# Replacements in a nanobody against a DUF1433 domain-containing protein

The target is a DUF1433 domain-containing protein from Bacillales.

Target sequence: MLRRILLLVLAALILQGCNDMSKEEKEEIVEKSTESAVQYFKEQKGWNVVINEHEFTDRTDGTEIFLFGYEKGNKDNKVHAMVNFAEGKYEVSLIGFDEDK

Starting nanobody, numbered sequentially and not by an antibody scheme: QVQLVESGGGLVQAGGSLRLSCAASGFTFSIKFMAWFRRAPGKEREFVAAIRWRNGFTFYTDSVKGRFTISRDHAKNTVSLQMNSLRPEDTAVYYCAASTRIPGVNSADQYDYWGQGTRVTVSA

Predicted starting complex, target first:
């Protein structure tokens, strides 16, 4: 009885993956992904950016997060990034921005 | 039924331009992302561009940045791809894709709806 229940709980946890992350896990991913995106925009574009919105993918095996914001001091330059957080790595995979001003 | 219908493909000389369109119909859930992928002869399908439907934020693969522009028309449920400064390596069948869920935008297997494709040929 107890051993079967424990195995079922373990199996359920494995199947829940990233889509069932705790609030604390999501907050850590947001924080670290934001750090990576801010650094990426600084290194690649020379911009100090403010990130003020995020959105996870809707997939059970998703390891991407979207970040949205703007260039500090230039709010018309809206920026966004997709960060891959698999395996404890926070790698910017794609960016976009509106800067033509 | 859900349909994505591409148009605007054709033959163009290098340095030229084409505008692709994709009309979406039959969706019972809100579209979250629309994207363009392409498949060159003998190659795998590759990501070209995506747009987040709600706010128009765009993503591009590096090889098309500055040359291609993805845009959307909310009223017509249409996504477009303006392709400027075309090169022979842009020759491919271009596919429109849509997701009613938030995908990894460059992961083709995370888009559930696909058009049949429109051919773009860029001659030297």
């Amino acid at each position: 009885m107890l051993r079967r229940i424990l195995l079922l709980v373990l199996a359920a946890l494995i199947l829940q993956g990233c889509n069932d992350m705790s609030k604390e896990e999501k907050e850590e991913i947001v924080e670290k992904s934001t750090e990576s995106a801010v650094q990426y925009f600084k290194e690649q574009k020379g911009w100090n950016v403010v990130i003020n919105e995020h959105e996870f993918t809707d997939r059970t095996d998703g390891t991407e997060i979207f970040l949205f914001g703007y260039e500090k001091g230039n709010k018309d330059n809206k920026v966004h990034a997709m960060v891959n957080f698999a395996e404890g790595k926070y790698e910017v995979s794609l960016i976009g921005f509106d800067e033509d001003k | 039924q859900v349909q994505l219908v591409e148009s605007g493909g054709g033959l163009v000389q290098a340095g030229g331009s084409l505008r692709l369109s994709c009309a979406a119909s039959g969706f019972t859930f809100s579209i979250k992302f629309m994207a363009w992928f392409r498949r060159a002869p003998g190659k795998e399908r590759e990501f070209v561009a995506a747009i987040r439907w709600r706010n128009g934020f765009t993503f591009y693969t590096d090889s098309v940045k500055g040359r291609f522009t993805i845009s959307r028309d909310h009223a017509k449920n249409t996504v477009s791809l303006q392709m400027n400064s075309l090169r022979p390596e842009d020759t491919a069948v271009y596919y429109c894709a849509a997701s009613t869920r938030i995908p990894g935008v460059n992961s083709a297997d995370q888009y559930d709806y696909w058009g049949q494709g429109t051919r773009v040929t860029v001659s030297a």

Every structure here is predicted, and every binding outcome is computed from those structures, not measured.

## Candidate 1: T58A

Given T58A in CDR2, the variant is expected to surpass the starting design in binding the target. Binder position 58 hydrogen-bonds to target H80 through its backbone, so alanine keeps the bond. Nearby, binder F59 gains contact with target A81, while binder R52 loses its salt bridge to target E53 and binder F57 leaves target K78. These mixed shifts do not clearly explain the gain. The T58A design becomes the template, the best design so far, on which further replacements are made.

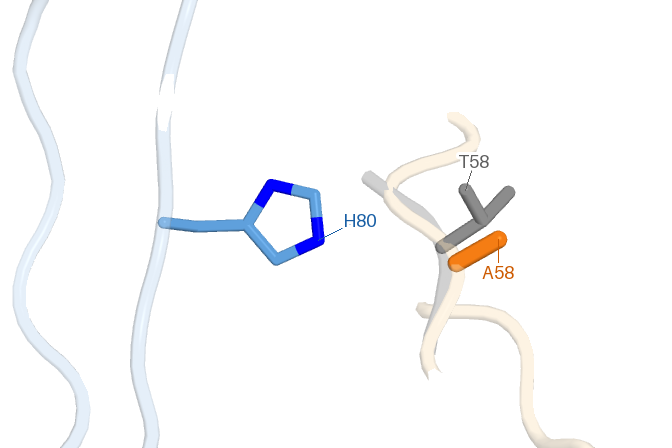
T58A is shown beside target H80, with the old side chain gray, the new one orange and the target blue. Each close-up shows one of several predicted models, with close polar atoms joined by dashes; a bond that most other predictions lack is treated as absent in the text.

## Candidate 2: N106V

With N106V in place in CDR3, the binder is predicted to underperform the template by a wide margin. Binder N106 rests against target L94. Valine might seem a natural partner for leucine, yet the variant cannot be placed reliably on the target. Its branching close to the backbone, or the loss of a polar group, may disturb the loop. N106 stays.

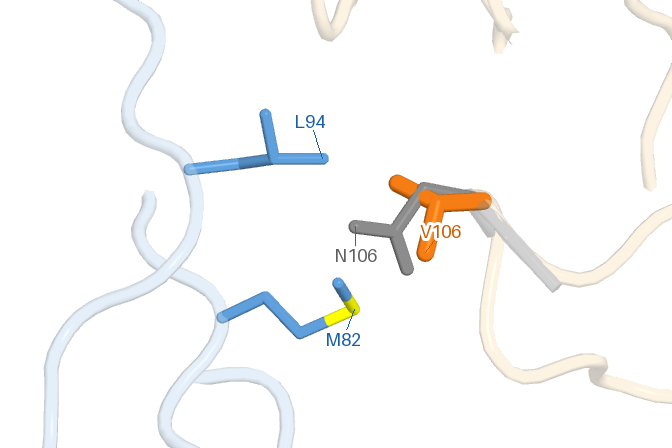
N106V is shown with target M82 and L94.

## Candidate 3: R52K/I102P

Judged against the template, the R52K/I102P variant's modelled hold on the target is looser. In CDR2, lysine keeps the arginine's salt bridge to target E55 and its packing against F68. In CDR3, proline retains the backbone-to-backbone hydrogen bond with target D58, but loses the other backbone bond to it and the isoleucine's contacts with target T57 and F66. Proline's lack of an amide hydrogen is a plausible cause, although the two effects cannot be separated. Neither replacement is kept.

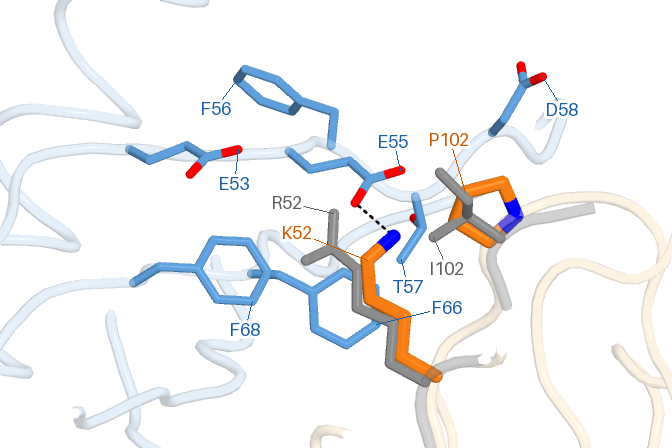
R52K/I102P is shown among target E53, E55, T57, D58, F66 and F68.

## Candidate 4: R52Y/N106V

Against the target, the R52Y/N106V form is predicted to perform far worse than the template. No dependable complex emerges, so its contacts are unknown. Tyrosine lacks the charge that pairs binder R52 with target E55, but N106V, beside target L94, already causes a large drop alone. The pair therefore says little about tyrosine, and it is set aside.

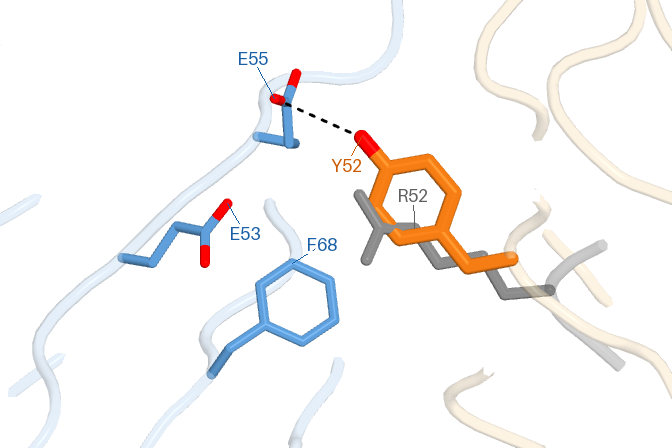
The R52Y replacement is shown with target E53, E55 and F68.

## Candidate 5: V105T

Given V105T in CDR3, the variant is expected to fall far short of the template in binding the target. Binder V105 lies against target F66 and M82, a nonpolar patch on the strands, whereas the threonine variant has no trustworthy placement. Threonine has nearly the shape of valine, with a hydroxyl in place of a methyl, which suggests that burying a polar group here is costly. V105 stays.

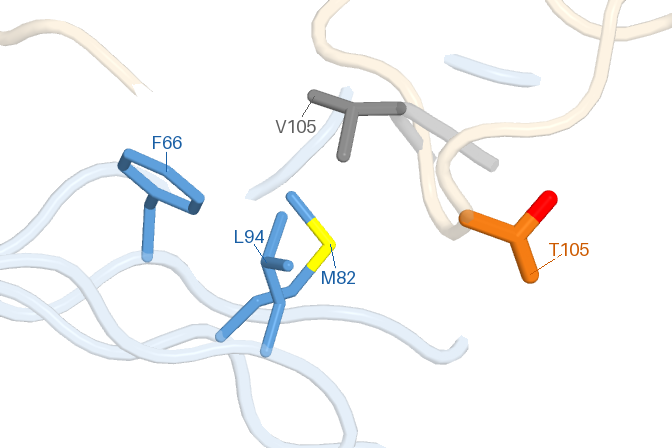
V105T is shown with target F66, M82 and L94.

## Candidate 6: G104E/D112W

With G104E/D112W in place in CDR3, the modelled binder appears to underperform the template severely, and its position on the target is uncertain. In the template, binder G104 only grazes target T57, E64 and M82, while binder D112 forms a salt bridge with target R59. Glutamate would bring bulk and negative charge near target E64, and tryptophan cannot make the salt bridge. Either could be responsible, and neither is kept.

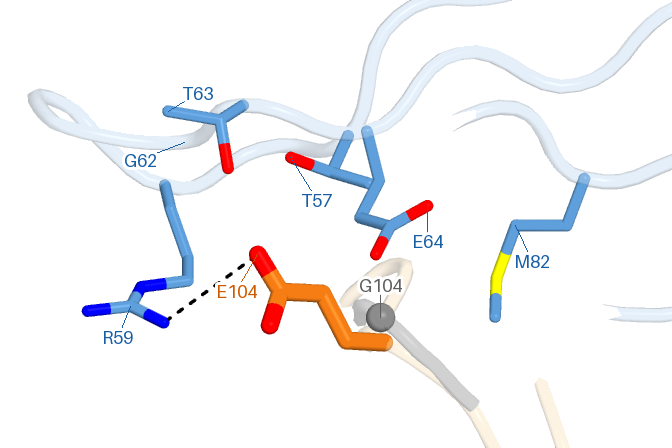
The G104E replacement is shown among target T57, R59, E64 and M82.

## Candidate 7: R101E

Judged against the template, the R101E variant's predicted hold on the target is looser. This CDR3 arginine touches target D58 and sits near the like charge of target R59. Glutamate keeps the first contact and forms a salt bridge with R59, while binder K32 gains one with target D58. Binder F59, however, loses target A81. The charge pairing looks improved, so the contacts do not readily explain the decline. The template is unchanged.

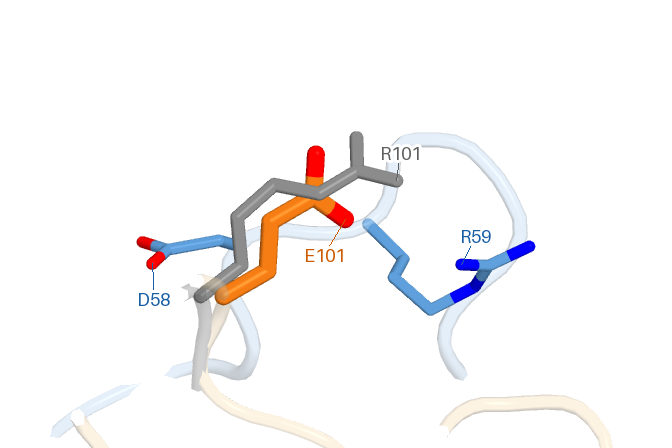
R101E is shown beside target D58 and R59.

## Candidate 8: N106S

Against the target, the N106S form is computed to perform much worse than the template. The CDR3 asparagine's contact with target L94 gives way to a complex too uncertain to interpret. Serine is polar and unbranched, so valine's branching and nonpolar character cannot account for both losses at this position. Asparagine's particular length and shape may be what matters, and it is retained.

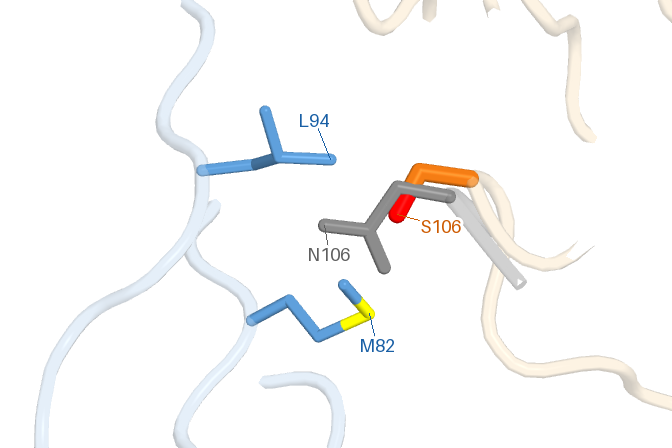
N106S is shown with target M82 and L94.

## Candidate 9: P103L

Given P103L in CDR3, the variant is expected to bind far more weakly than the template. Binder P103 makes only glancing contact with target T57 and F66, yet with leucine no reliable binding arrangement is found. The proline ring may hold the loop in a shape that presents its neighbors, binder I102 and V105, or leucine may simply be too large. P103 stays.

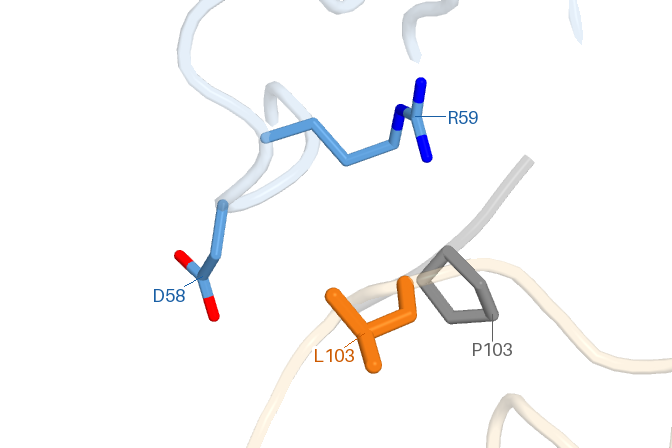
P103L is shown near target D58 and R59.

## Candidate 10: F33W/I102V

With F33W/I102V in place, the binder is predicted to outbind the template. In CDR1, tryptophan meets target F66 as phenylalanine does, but offers a broader ring. In CDR3, valine preserves the isoleucine's packing against target E55, T57, D58 and F66 and its backbone hydrogen bonds to D58. Binder F59 also reaches target I95. A larger and a smaller side chain may together fit better around target F66, though neither can be credited alone. Both enter the template.

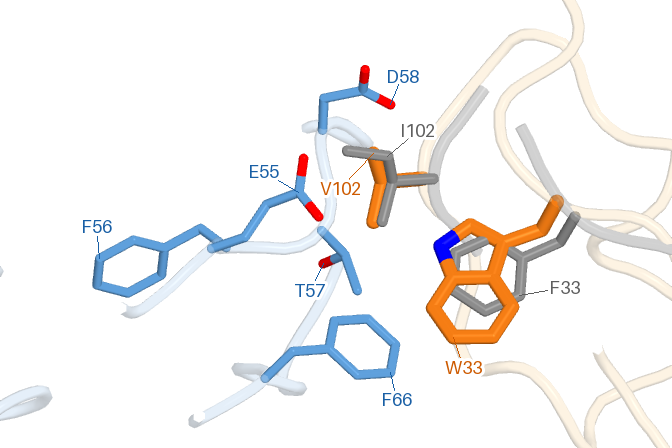
F33W/I102V is shown with target E55, F56, T57, D58 and F66.

## Candidate 11: F57A

Judged against the template, the F57A variant's computed hold on the target is firmer. Alanine at this CDR2 position still touches target F68 and H80, so those contacts do not require a ring. Binder F59 adds target M82, while framework residue F47 of the binder loses target L94. Removing bulk may let CDR2 settle more favorably against the strands. F57A joins T58A and F33W/I102V in the template.

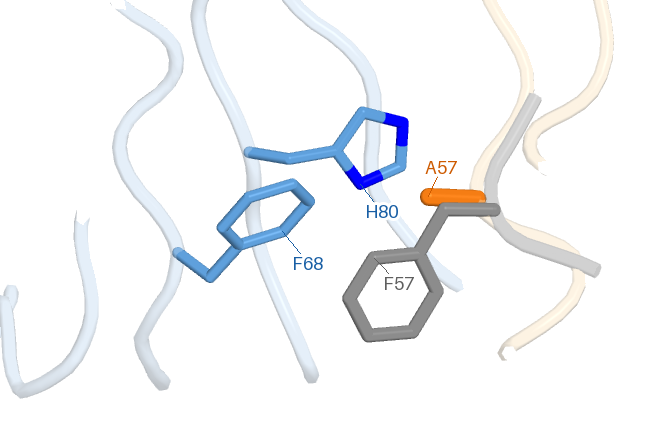
F57A is shown beside target F68 and H80.

## Candidate 12: R52T

Against the target, the R52T form is predicted to perform far worse than the template. In the current template, binder R52 extends from CDR2 to form salt bridges with both target E53 and E55, and lies against target F68. Threonine loses the bridges and only brushes F68. This acidic stretch of strand seems to call for both reach and positive charge, and R52 stays.

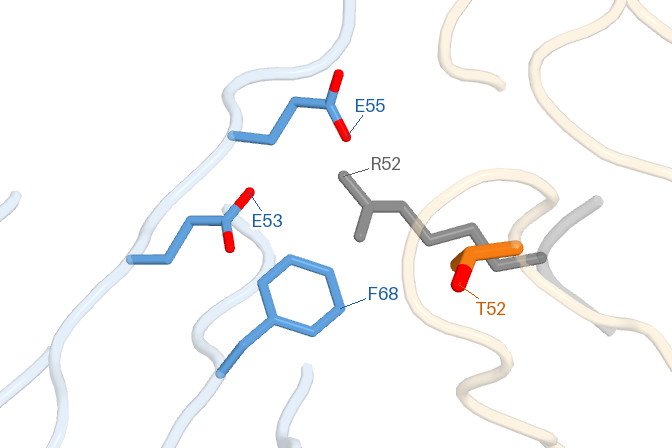
R52T is shown with target E53, E55 and F68.

## Candidate 13: N106D

Given N106D in CDR3, the variant is expected to roughly equal the template in binding the target. Aspartate keeps the contact with target L94 and closely resembles asparagine in outline. Beside the large losses with valine and serine on an earlier template, this suggests that a short side chain ending in a flat polar group matters more than its charge. The replacement is not carried forward.

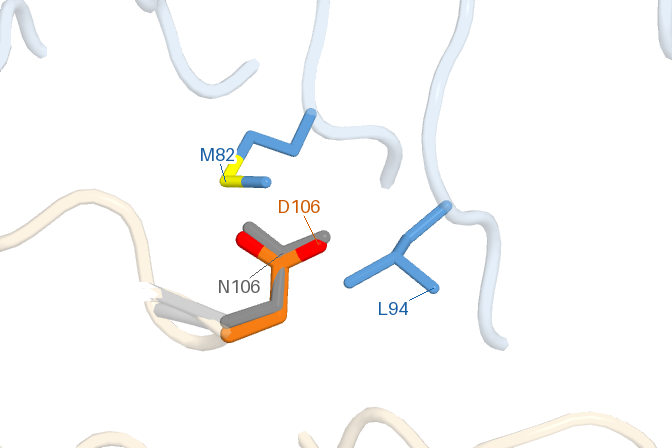
N106D is shown with target M82 and L94.

## Candidate 14: G104P

With G104P in place in CDR3, the binder appears to match the template in predicted binding. Where glycine skims target T57, E64 and M82, proline makes fuller contact with target T57, R59 and E64. The loop apparently does not need glycine's flexibility here, but the added packing brings no clear benefit. The template keeps G104.

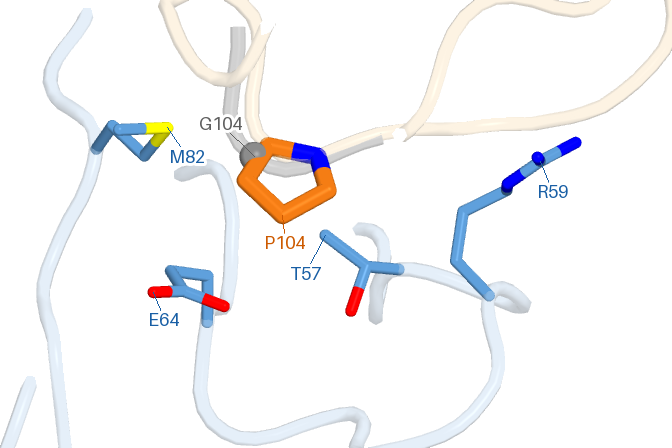
G104P is shown among target T57, R59, E64 and M82.

## Candidate 15: Q110E

Judged against the template, the Q110E variant's modelled hold is neither clearly firmer nor looser. This CDR3 position still leans on target R59, exchanging a backbone hydrogen bond for a salt bridge, and binder R101 no longer sits close to that arginine's charge. However, the glutamate approaches acidic target E64, and binder D112 loses its own bridge to target R59. Gains and losses may cancel, and Q110 stays.

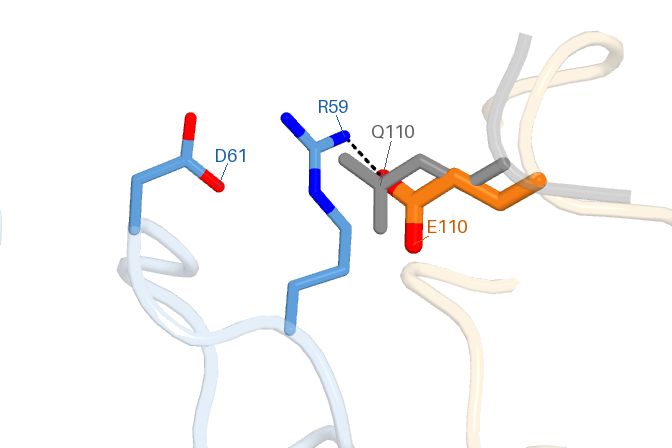
Q110E is shown beside target R59 and D61.

## Candidate 16: R101G

Against the target, the R101G form is predicted to perform on a par with the template. Glycine gives up most of this CDR3 position's contact with target D58 and R59, and binder K32 loses the salt bridge to target D58 that the template now has. In exchange, the like-charge pairing disappears and binder S99 hydrogen-bonds to target R59. The binder's arginine looks dispensable, though the template retains it.

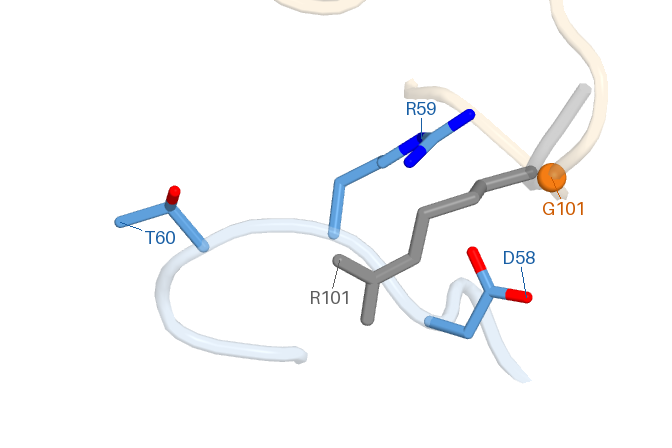
R101G is shown with target D58, R59 and T60.

## Candidate 17: V102T/Q110D

Given V102T/Q110D in CDR3, the variant is expected to bind about as well as the template. Threonine adds a hydrogen bond to target E55 and loses packing against D58, while keeping the backbone bonds there and the contacts with target E55, T57 and F66. Aspartate preserves the glutamine's contacts with target R59 and adds a salt bridge. The new polar bonds may only repay the cost of shedding water. Neither replacement is adopted.

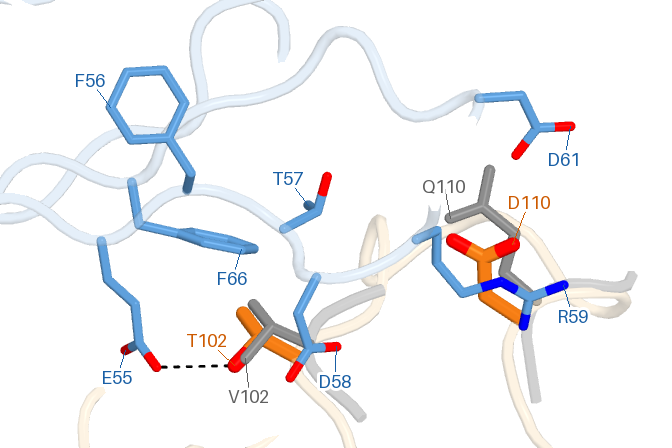
V102T/Q110D is shown among target E55, T57, D58, R59, D61 and F66.

## Candidate 18: V102R

With V102R in place in CDR3, the binder is predicted to underperform the template. Arginine keeps the backbone bonds to target D58, adds a salt bridge with it and hydrogen-bonds to the backbone of target F56. It also abandons target F66, and binder K32 loses its bridge to target D58. One salt bridge thus seems merely to displace another, at the price of nonpolar packing. V102 stays.

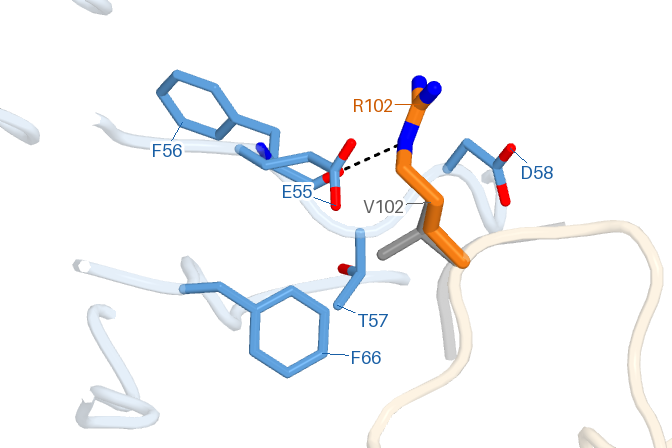
V102R is shown with target E55, F56, T57, D58 and F66.

## Candidate 19: R52G

Judged against the template, the R52G variant's predicted hold on the target is far looser. Glycine makes no lasting contact, so this CDR2 position loses target E53, E55 and F68. The nanobody also shifts: binder R54 loses its salt bridge to target E53, binder F59 leaves target M82, and binder Q110 loses its backbone bond to target R59. R52 therefore appears to help position the whole interface, and it is retained.

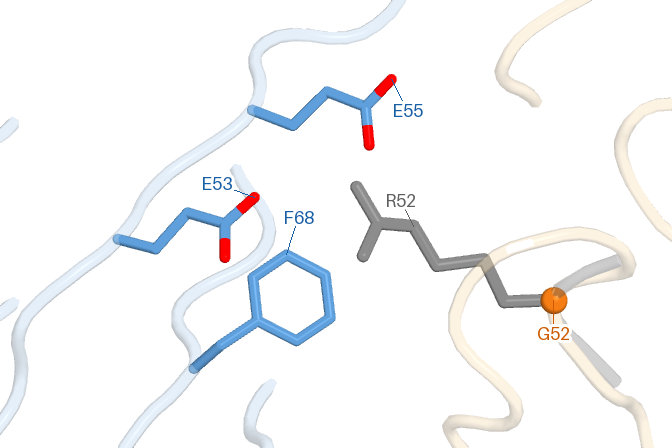
R52G is shown with target E53, E55 and F68.

## The resulting design and what the target favors

The best design is candidate 11, which carries F33W/F57A/T58A/I102V. It is predicted to bind far better than the starting nanobody, and its interface is modelled with confidence.

Final sequence: QVQLVESGGGLVQAGGSLRLSCAASGFTFSIKWMAWFRRAPGKEREFVAAIRWRNGAAFYTDSVKGRFTISRDHAKNTVSLQMNSLRPEDTAVYYCAASTRVPGVNSADQYDYWGQGTRVTVSA

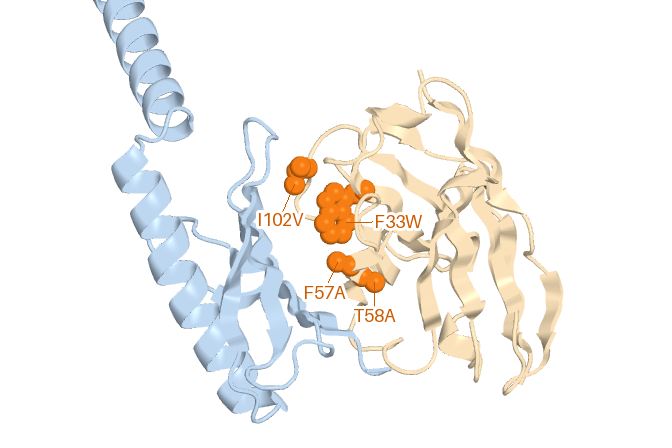
The whole final complex is shown with the target pale blue, the binder pale orange and the side chains of F33W/F57A/T58A/I102V as orange spheres.

The predictions favor a long, positively charged side chain at binder position 52, facing target E53 and E55, with binder R54 alongside. Arginine is the best-supported choice, and threonine or glycine is very costly. Further along CDR2, they favor alanine at 57 and 58, next to an aromatic F59 that spreads over target F66, H80, A81, M82, L94 and I95.

Around target F66, the preference is for nonpolar packing, supplied by the binder's W33 and V102 as a pair and by V105. Position 102 is best served by a compact residue that keeps both this contact and the backbone bonds to target D58. Arginine at 102 and threonine at 105 are best avoided, and proline at 102 is suspect. CDR3 also fares best with proline rather than leucine at 103, and with asparagine or aspartate rather than valine or serine at 106.

Near target R59 there is more latitude: the binder tolerates glycine at 101, proline at 104 or an acidic residue at 110, though not R101E or the G104E/D112W pair. No replacement that forms its own new salt bridge to target D58 or R59 improves predicted binding. The predictions instead favor preserving R52 and the central CDR3 residues while adjusting side-chain size against the target's strands.